# A nanobody against an Actinobacillus delphinicola nucleotidase

A phenylalanine on a surface loop, next to a proline and a valine, marks this site on a nucleotidase from Actinobacillus delphinicola. Around this hydrophobic patch lie polar and charged residues, including lysines near the start of the chain.

Target sequence: MKYKWILFDADQTLFSFSSYQGLVNVCAKYGMDFTKQDFEEYENINQPLWLQYQQQKIDVNQLKCYRFQNLSKKIGIDPLQINAELMDQMATLSPAYRETIPMLEKLHGKVNMGIITNGFASMQQARLDFTKTAKFFDLLIISEEVGVPKPQTGIFSAAFDQIQQRFPVQKSQILMVGDSLSSDIAGGNAFGFDTCWLNQHQQTSPEHIKPTFEITNISDLVNIVM

Starting nanobody (VHH): QVQLQESGGGLVQAGGSLRLSCAASGTTLSDLDTGWYRQAPGKEREFVATIDDDGDTNYADSVKGRFTISRDNAKNTVYLQMNSLKPEDTAVYYCAVRRSGARDAEYWGQGTQVTVSS

Computed backbone of the complex, before any changes:
């Protein structure tokens, strides 16, 4: 097989992710009925901050604090505590997609697999345990622990260095799989990995970001790598 | 039982050549990823070269152009041809194997000493 390693993004690639129900649960503890309108207002603040984090304009602690400043005032809870409680909720509220586990089972024992995520460290292992997917991954690389997010070369270099300590491979034998053109595909391409874009919504890529492969369902990955 | 036996080490002058052999029993090397590693005194073990089950090779930057890994399927043996040897190549050289998709190397040889004198 050409690929010796497949590196996956986690959120919106292997696992569905929406913080809505997690925020409902956190806010209910403090007497707030968190609505869909509240979530829209939250995401108008949260989404630009994640882009700033990805661009290294803010660090992970600033992201955790800034995204909850307004909600902190509404429920009277420190922003870092809101973040920690949300992550406790999300470990069980972010299930694998229906096709994820069958796909991983077909690849398991034939190729090494790992995760590279910009998501927060505190929930990653707990989600893998809850979804019973931990056994498939030999590597878990988290931007918060490395100190740099995708698409920066430092997080891909950290993953590659750990691969090379085990049983070295060429960069061309590593496939980066993710849903985000600006982080997963751009970052993987820039570091010298092949890339597979999970384009669930059939969007058009800009001309300067060219994935090696494009799929619409994670299950299609088996046909590409086998 | 899988066994890996390295041979071909020894003392050689700088600029000389050696060929290391890794003979396997209890397994078929053409089905495995095979690697050569080395460890100098007081240093961590480092990667030297790999040959995978498809025959694709990979080399550490410090040895590219000087070392060649190859496999003889009929003899169930992997070789490391080492040319233009330098004192910095002095180390114990280890052979290791794994199945593709294994977490780590599954079997290691006992090692063979290579000493390069100036």
């Amino acid at each position: 097989m050409k690929y010796k390693w497949i590196l996956f993004d986690a959120d919106q690639t292997l696992f569905s992710f929406s913080s809505y129900q997690g925020l409902v649960n956190v806010c209910a503890k403090y007497g707030m009925d968190f609505t869909k309108q509240d979530f829209e207002e939250y995401e108008n603040i949260n989404q630009p901050l994640w882009l700033q984090y990805q661009q290294q304009k803010i660090d992970v602690n600033q992201l955790k604090c800034y995204r909850f400043q307004n909600l902190s005032k509404k429920i009277g809870i420190d922003p870092l505590q809101i973040n920690a409680e949300l992550m406790d909720q999300m470990a069980t509220l972010s299930p694998a997609y229906r096709e994820t586990i069958p796909m991983l089972e077909k690849l398991h024992g034939k190729v090494n697999m790992g995760i590279i995520t910009n998501g927060f460290a505190s929930m990653q292992q707990a989600r893998l345990d809850f979804t019973k997917t931990a056994k498939f991954f030999d590597l878990l690389i988290i931007s918060e622990e490395v100190g740099v997010p995708k698409p920066q070369t430092g997080i891909f270099s950290a993953a590659f260095d750990q691969i090379q300590q085990r049983f070295p491979v060429q960069k061309s034998q590593i496939l980066m799989v993710g849903d985000s053109l600006s982080s997963d595909i751009a970052g993987g391409n820039a570091f010298g990995f092949d890339t597979c874009w999970l384009n669930q919504h059939q969007q058009t890529s800009p001309e300067h970001i060219k994935p090696t492969f494009e799929i619409t369902n994670i299950s299609d990955l088996v046909n590409i790598v086998m | 039982q899988v066994q890996l036996q390295e041979s071909g080490g020894g003392l050689v002058q700088a600029g000389g050549s050696l060929r290391l052999s890794c003979a396997a029993s209890g397994t078929t090397l053409s089905d495995l990823d095979t690697g050569w590693y080395r460890q100098a005194p007081g240093k961590e073990r480092e990667f030297v070269a790999t040959i995978d089950d498809d025959g694709d090779t990979n080399y550490a930057d410090s040895v590219k152009g000087r070392f060649t890994i190859s496999r003889d399927n009929a003899k169930n043996t992997v070789y490391l041809q080492m040319n233009s040897l330098k004192p910095e190549d002095t180390a114990v050289y280890y052979c290791a194997v794994r199945r593709s998709g294994a977490r780590d190397a599954e079997y290691w040889g006992q090692g063979t000493q290579v000493t390069v004198s100036s």

Nothing here was tested in a laboratory, so all structures and effects on binding are computed. Residues are numbered sequentially along each chain, with no antibody numbering scheme. Each design makes one substitution in the nanobody and is compared with the best design so far.

## The CDR2 loop beside Gln173

What does D56P, a proline in CDR2, do?

Prediction: The modelled interaction gets stronger. The binder's Asp56 only grazes the target's Gln173, whereas the proline ring rests against it. Proline also restricts the backbone, so better packing and a steadier loop may both contribute. D56P is carried forward.

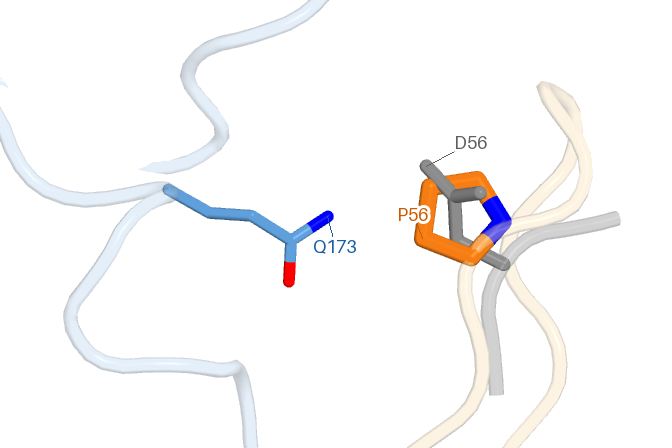
D56P beside the target's Gln173, with the old side chain gray, the new one orange and target residues blue. In every panel, a dashed line is a polar contact in that particular model; the text follows the consensus of the predictions, so the two can differ.

## CDR3 along Asn112 and Lys4

How does G101N, which adds a polar side chain to CDR3, fare?

Prediction: This design is a far poorer predicted binder. The binder's Gly101 hydrogen-bonds through its backbone to the target's Asn112, and with asparagine the nanobody has no reliable placement. The site may lack room for a side chain, or need a backbone shape that glycine adopts easily.

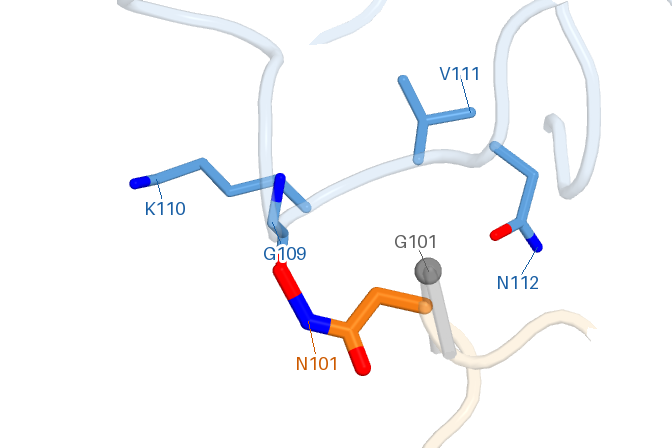
G101N with the target's Gly109, Lys110, Val111 and Asn112.

What about an aromatic ring at the same position, G101F?

Prediction: The nanobody is predicted to bind much more weakly. No dependable complex emerges to preserve the backbone bond to the target's Asn112. Since a polar and a hydrophobic replacement fare alike, space or backbone geometry probably matters more than polarity.

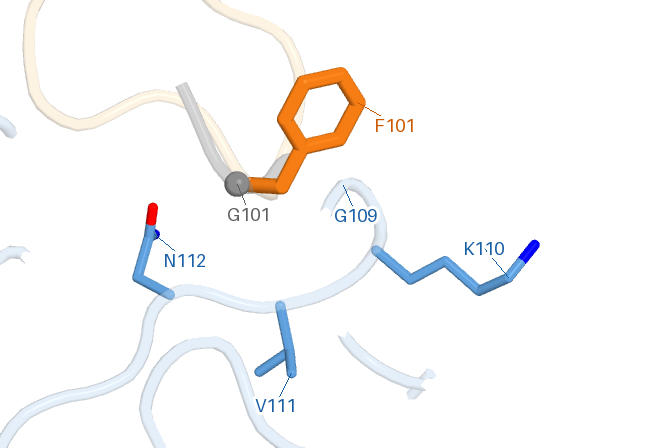
G101F with the target's residues from Gly109 to Asn112.

What follows from shortening a CDR3 side chain with R98A?

Prediction: The substitution is predicted to be strongly deleterious. The binder's Arg98 hydrogen-bonds to the target's Asn112 and lies against Phe167, a double role suited to its polar tip and long stem. Alanine offers neither, which may explain why the binding arrangement becomes uncertain.

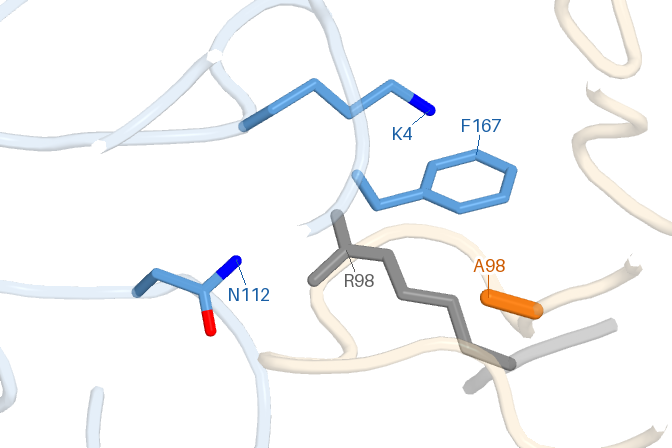
R98A with the target's Lys4, Asn112 and Phe167.

What is the effect of S100D, a negative charge in CDR3?

Prediction: The modelled interaction gets much weaker. The binder's Ser100 hydrogen-bonds to the target's Lys4, and although aspartate could in principle form a salt bridge there, the variant finds no convincing fit. The binder's Asp33 and Asp53 already pair with that lysine, so another acid may crowd in too much charge.

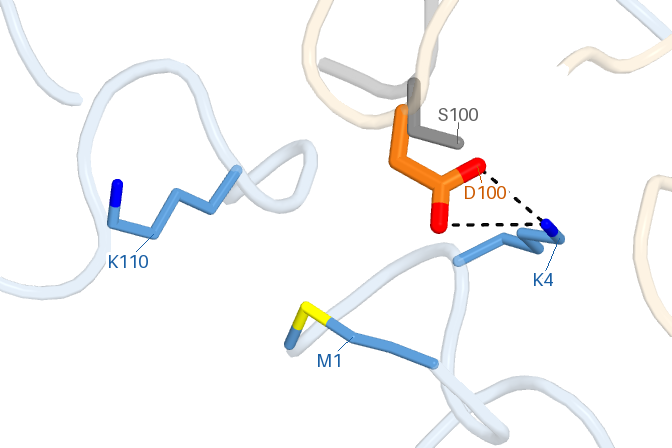
S100D with the target's Met1, Lys4 and Lys110.

## The surface facing Phe167

How does T50V, exchanging a hydroxyl for a methyl group in CDR2, turn out?

Prediction: The design is predicted to bind far more weakly, and its position on the target is unresolved. The binder's Thr50 sits against the target's Phe167, a contact that similarly shaped valine ought to manage. That packing does not explain the result, though the hydroxyl may have a role of its own.

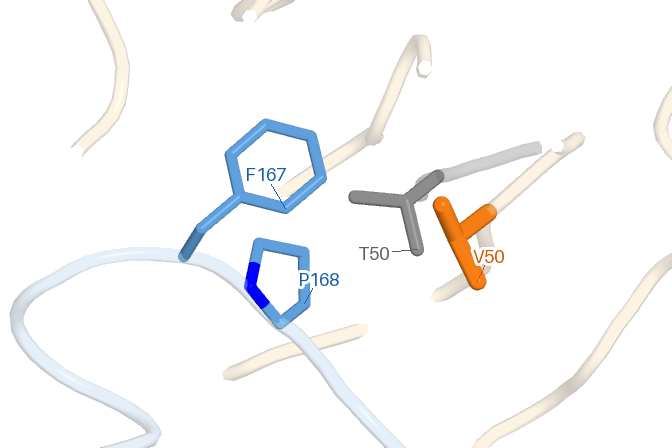
T50V with the target's Phe167 and Pro168.

What happens with G35D in CDR1?

Prediction: A much poorer predicted binder results, with no trustworthy docking arrangement. The binder's Gly35 only brushes the target's Phe167. Aspartate would bring bulk and charge beside that hydrophobic ring, where shedding its water is likely to be costly.

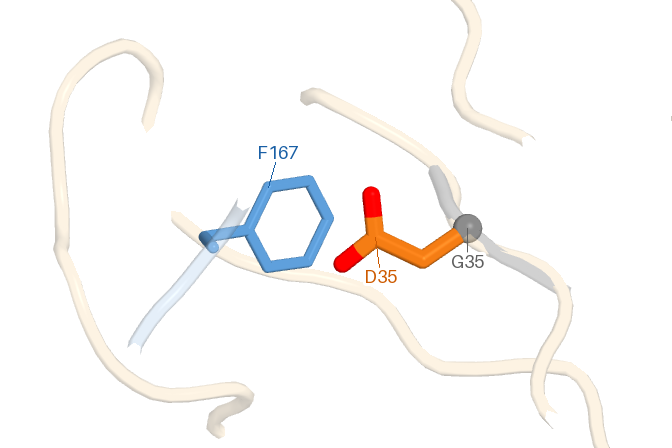
G35D laid onto the earlier design's pose, beside the target's Phe167.

## The CDR3 backbone

What does proline do in CDR3, as G101P?

Prediction: It is predicted to be highly deleterious. Where the binder's Gly101 makes a backbone hydrogen bond to the target's Asn112, the proline variant has no well-defined binding mode. Proline lacks an amide hydrogen and restricts backbone angles, but the asparagine and phenylalanine results suggest that losing glycine is costly in itself.

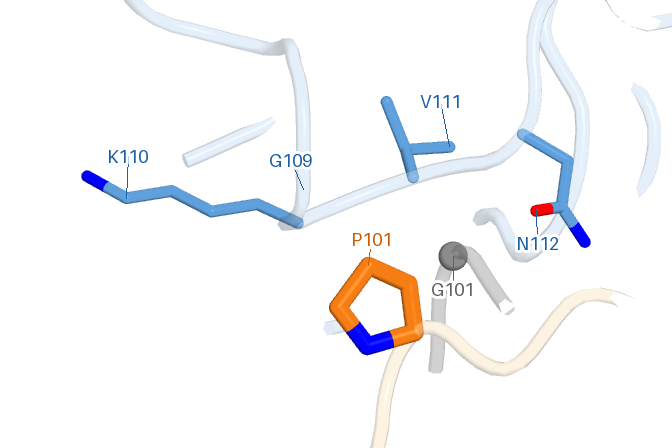
G101P with the target's Gly109, Lys110, Val111 and Asn112.

## CDR2 between Lys4 and Gln173

How does D52S, a smaller and uncharged residue in CDR2, compare?

Prediction: The nanobody is predicted to bind much more tightly. The binder's Asp52 presses against the target's Lys4 and hydrogen-bonds to Gln173. Serine keeps the hydrogen bond and leaves the lysine, against which the binder's Asp33 now packs.

Elsewhere, the binder's Asp54 and Asn58 lose hydrogen bonds to the backbones of the target's Met1 and Gln170, respectively. The gain despite these losses suggests that a small, neutral side chain relieves crowding among the acids around Lys4. D52S joins D56P in the best design so far.

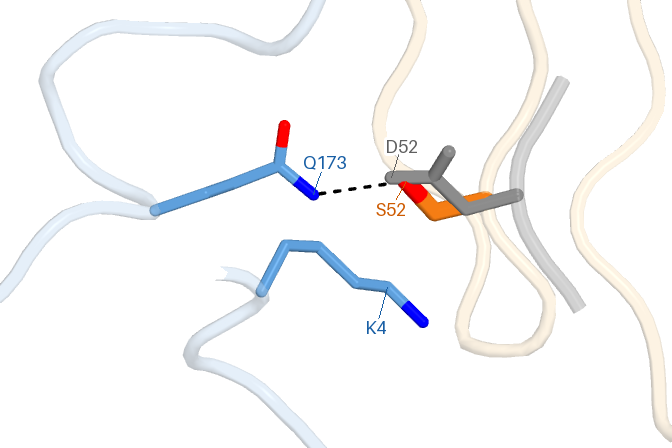
D52S with the target's Lys4 and Gln173.

## CDR1 and CDR2 around Phe167 and Met1

What comes of T34Y, an aromatic side chain in CDR1?

Prediction: The modelled interaction gets weaker. Like the threonine it replaces, the binder's Tyr34 makes only glancing contact with the target's Phe167. The binder's Ala105 gains packing against that ring, but Asp33 loses its packing against the target's Lys4. The larger residue may shift its neighbours without adding a useful contact itself.

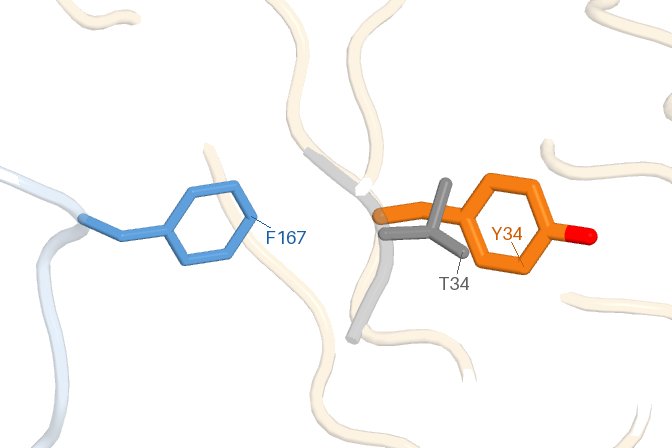
T34Y beside the target's Phe167.

What changes when D54E lengthens an acidic side chain in CDR2?

Prediction: The substitution is predicted to be roughly neutral. The binder's Asp54 skims the target's Met1, Lys2, Lys4 and Gln173, while glutamate reaches Met1, lying against it and hydrogen-bonding to its backbone. Meanwhile the binder's Asn58 loses its packing with the target's Val169. Gain and loss may cancel, and Asp54 stays.

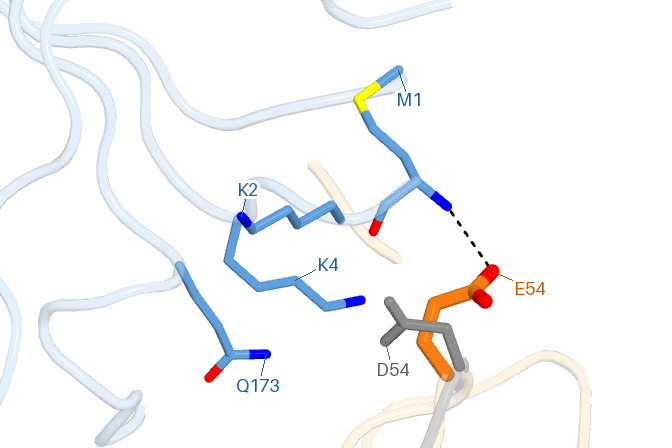
D54E with the target's Met1, Lys2, Lys4 and Gln173.

Where does T50W, a large ring in CDR2, lead?

Prediction: This design is a far poorer predicted binder and cannot be placed with confidence. In the best design so far, the binder's Thr50 both contacts the target's Phe167 and hydrogen-bonds to the backbone of Pro168. Tryptophan is probably too bulky and, like valine, lacks threonine's hydroxyl.

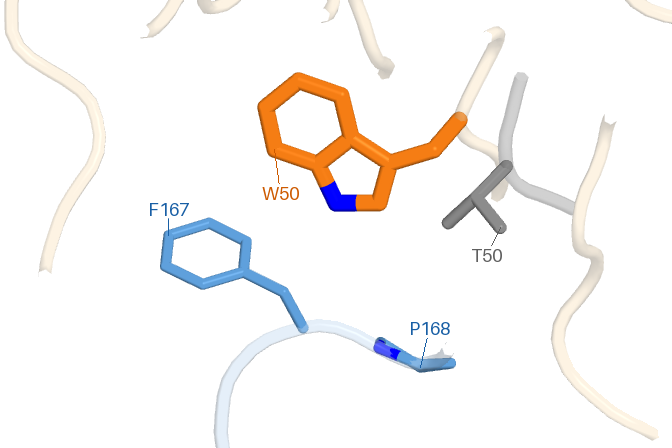
T50W with the target's Phe167 and Pro168.

## The lysine-rich edge and neighbouring Phe167

How does a positive charge in CDR3, G101R, fare?

Prediction: The nanobody is predicted to bind far more weakly. Glycine's backbone bond to the target's Asn112 gives way to an unsettled complex. Nearby target lysines could repel arginine, but a need for glycine's size or flexibility better fits all the replacements tried here.

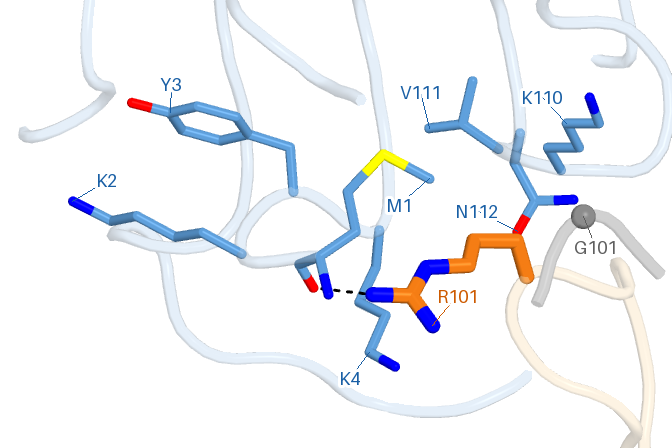
G101R with the target's Met1 to Lys4 and Lys110 to Asn112.

And what does arginine do in CDR2, as S52R?

Prediction: The modelled interaction gets much weaker. The binder's Ser52 hydrogen-bonds to the target's Gln173, while the arginine variant has no credible bound position. A long, positive side chain probably fits badly beside the target's Lys4. Of the residues tried here, the smallest and only uncharged one does best.

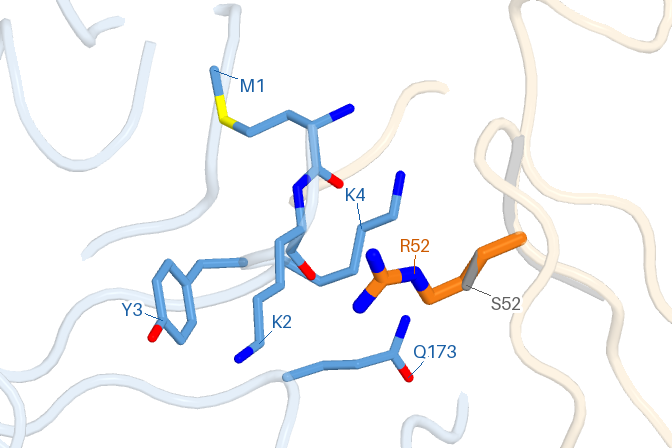
S52R laid onto the earlier design's pose, with the target's Met1 to Lys4 and Gln173.

What is the result of T34R in CDR1?

Prediction: It is predicted to be severely deleterious, leaving the nanobody's placement in doubt. The binder's Thr34 scarcely meets the target's Phe167, so lost contact explains little. Together with the tyrosine result, this suggests that large side chains here disturb the nanobody's own structure.

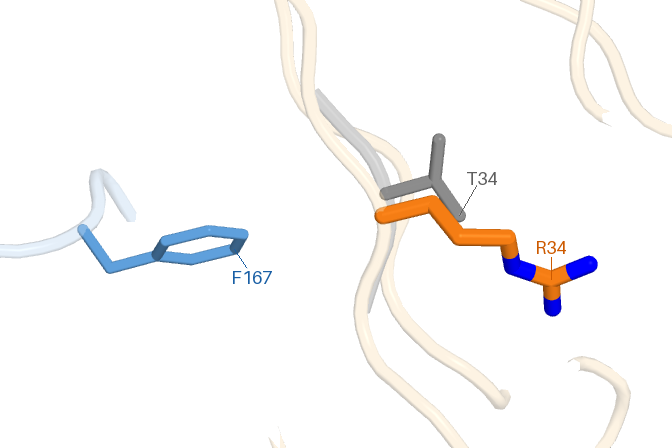
T34R beside the target's Phe167.

## What this target wants from a binder

The best design overall carries D52S and D56P. It is predicted to bind much more tightly than the starting nanobody, although its modelled interface is only moderately confident.

Final sequence: QVQLQESGGGLVQAGGSLRLSCAASGTTLSDLDTGWYRQAPGKEREFVATISDDGPTNYADSVKGRFTISRDNAKNTVYLQMNSLKPEDTAVYYCAVRRSGARDAEYWGQGTQVTVSS

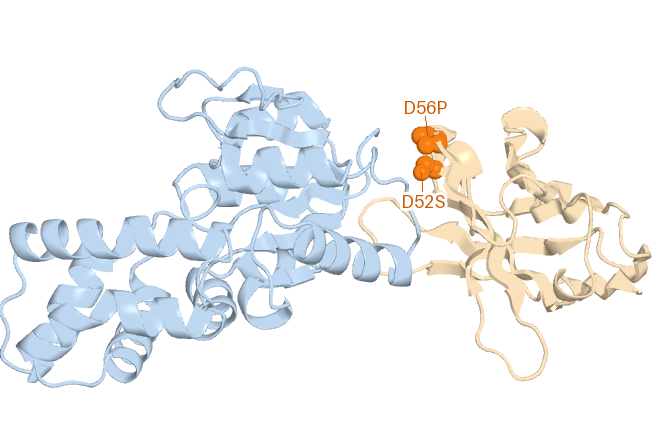
The final complex, with the target pale blue, the binder pale orange and the side chains that differ from the start as orange spheres.

At the target's hydrophobic patch, the predictions favor the binder's small, hydroxyl-bearing Thr50 and long Arg98 against Phe167, with Gly35 alongside and compact Thr34 nearby. The binder's Phe47 and Asn58 cover the target's Pro168 and Val169, though neither was varied.

At the target's Asn112, they favor hydrogen bonds from the binder's Arg98 and from the backbone of Gly101 and Ala102, with position 101 kept as glycine. Next door, the binder's Arg103, also unvaried, forms a salt bridge with the target's Asp138.

The target's Lys4 pairs with the binder's Asp33 and Asp53, while the predictions favor small, neutral serines at 52 and 100. Ser52 and Pro56 together engage the target's Gln173, and binder position 54 accepts either aspartate or glutamate.

The predictions argue against additional acids at binder positions 35 and 100, large side chains at 34, 50 and 52, and giving up the hydroxyl of Thr50, the reach of Arg98 or the glycine at 101.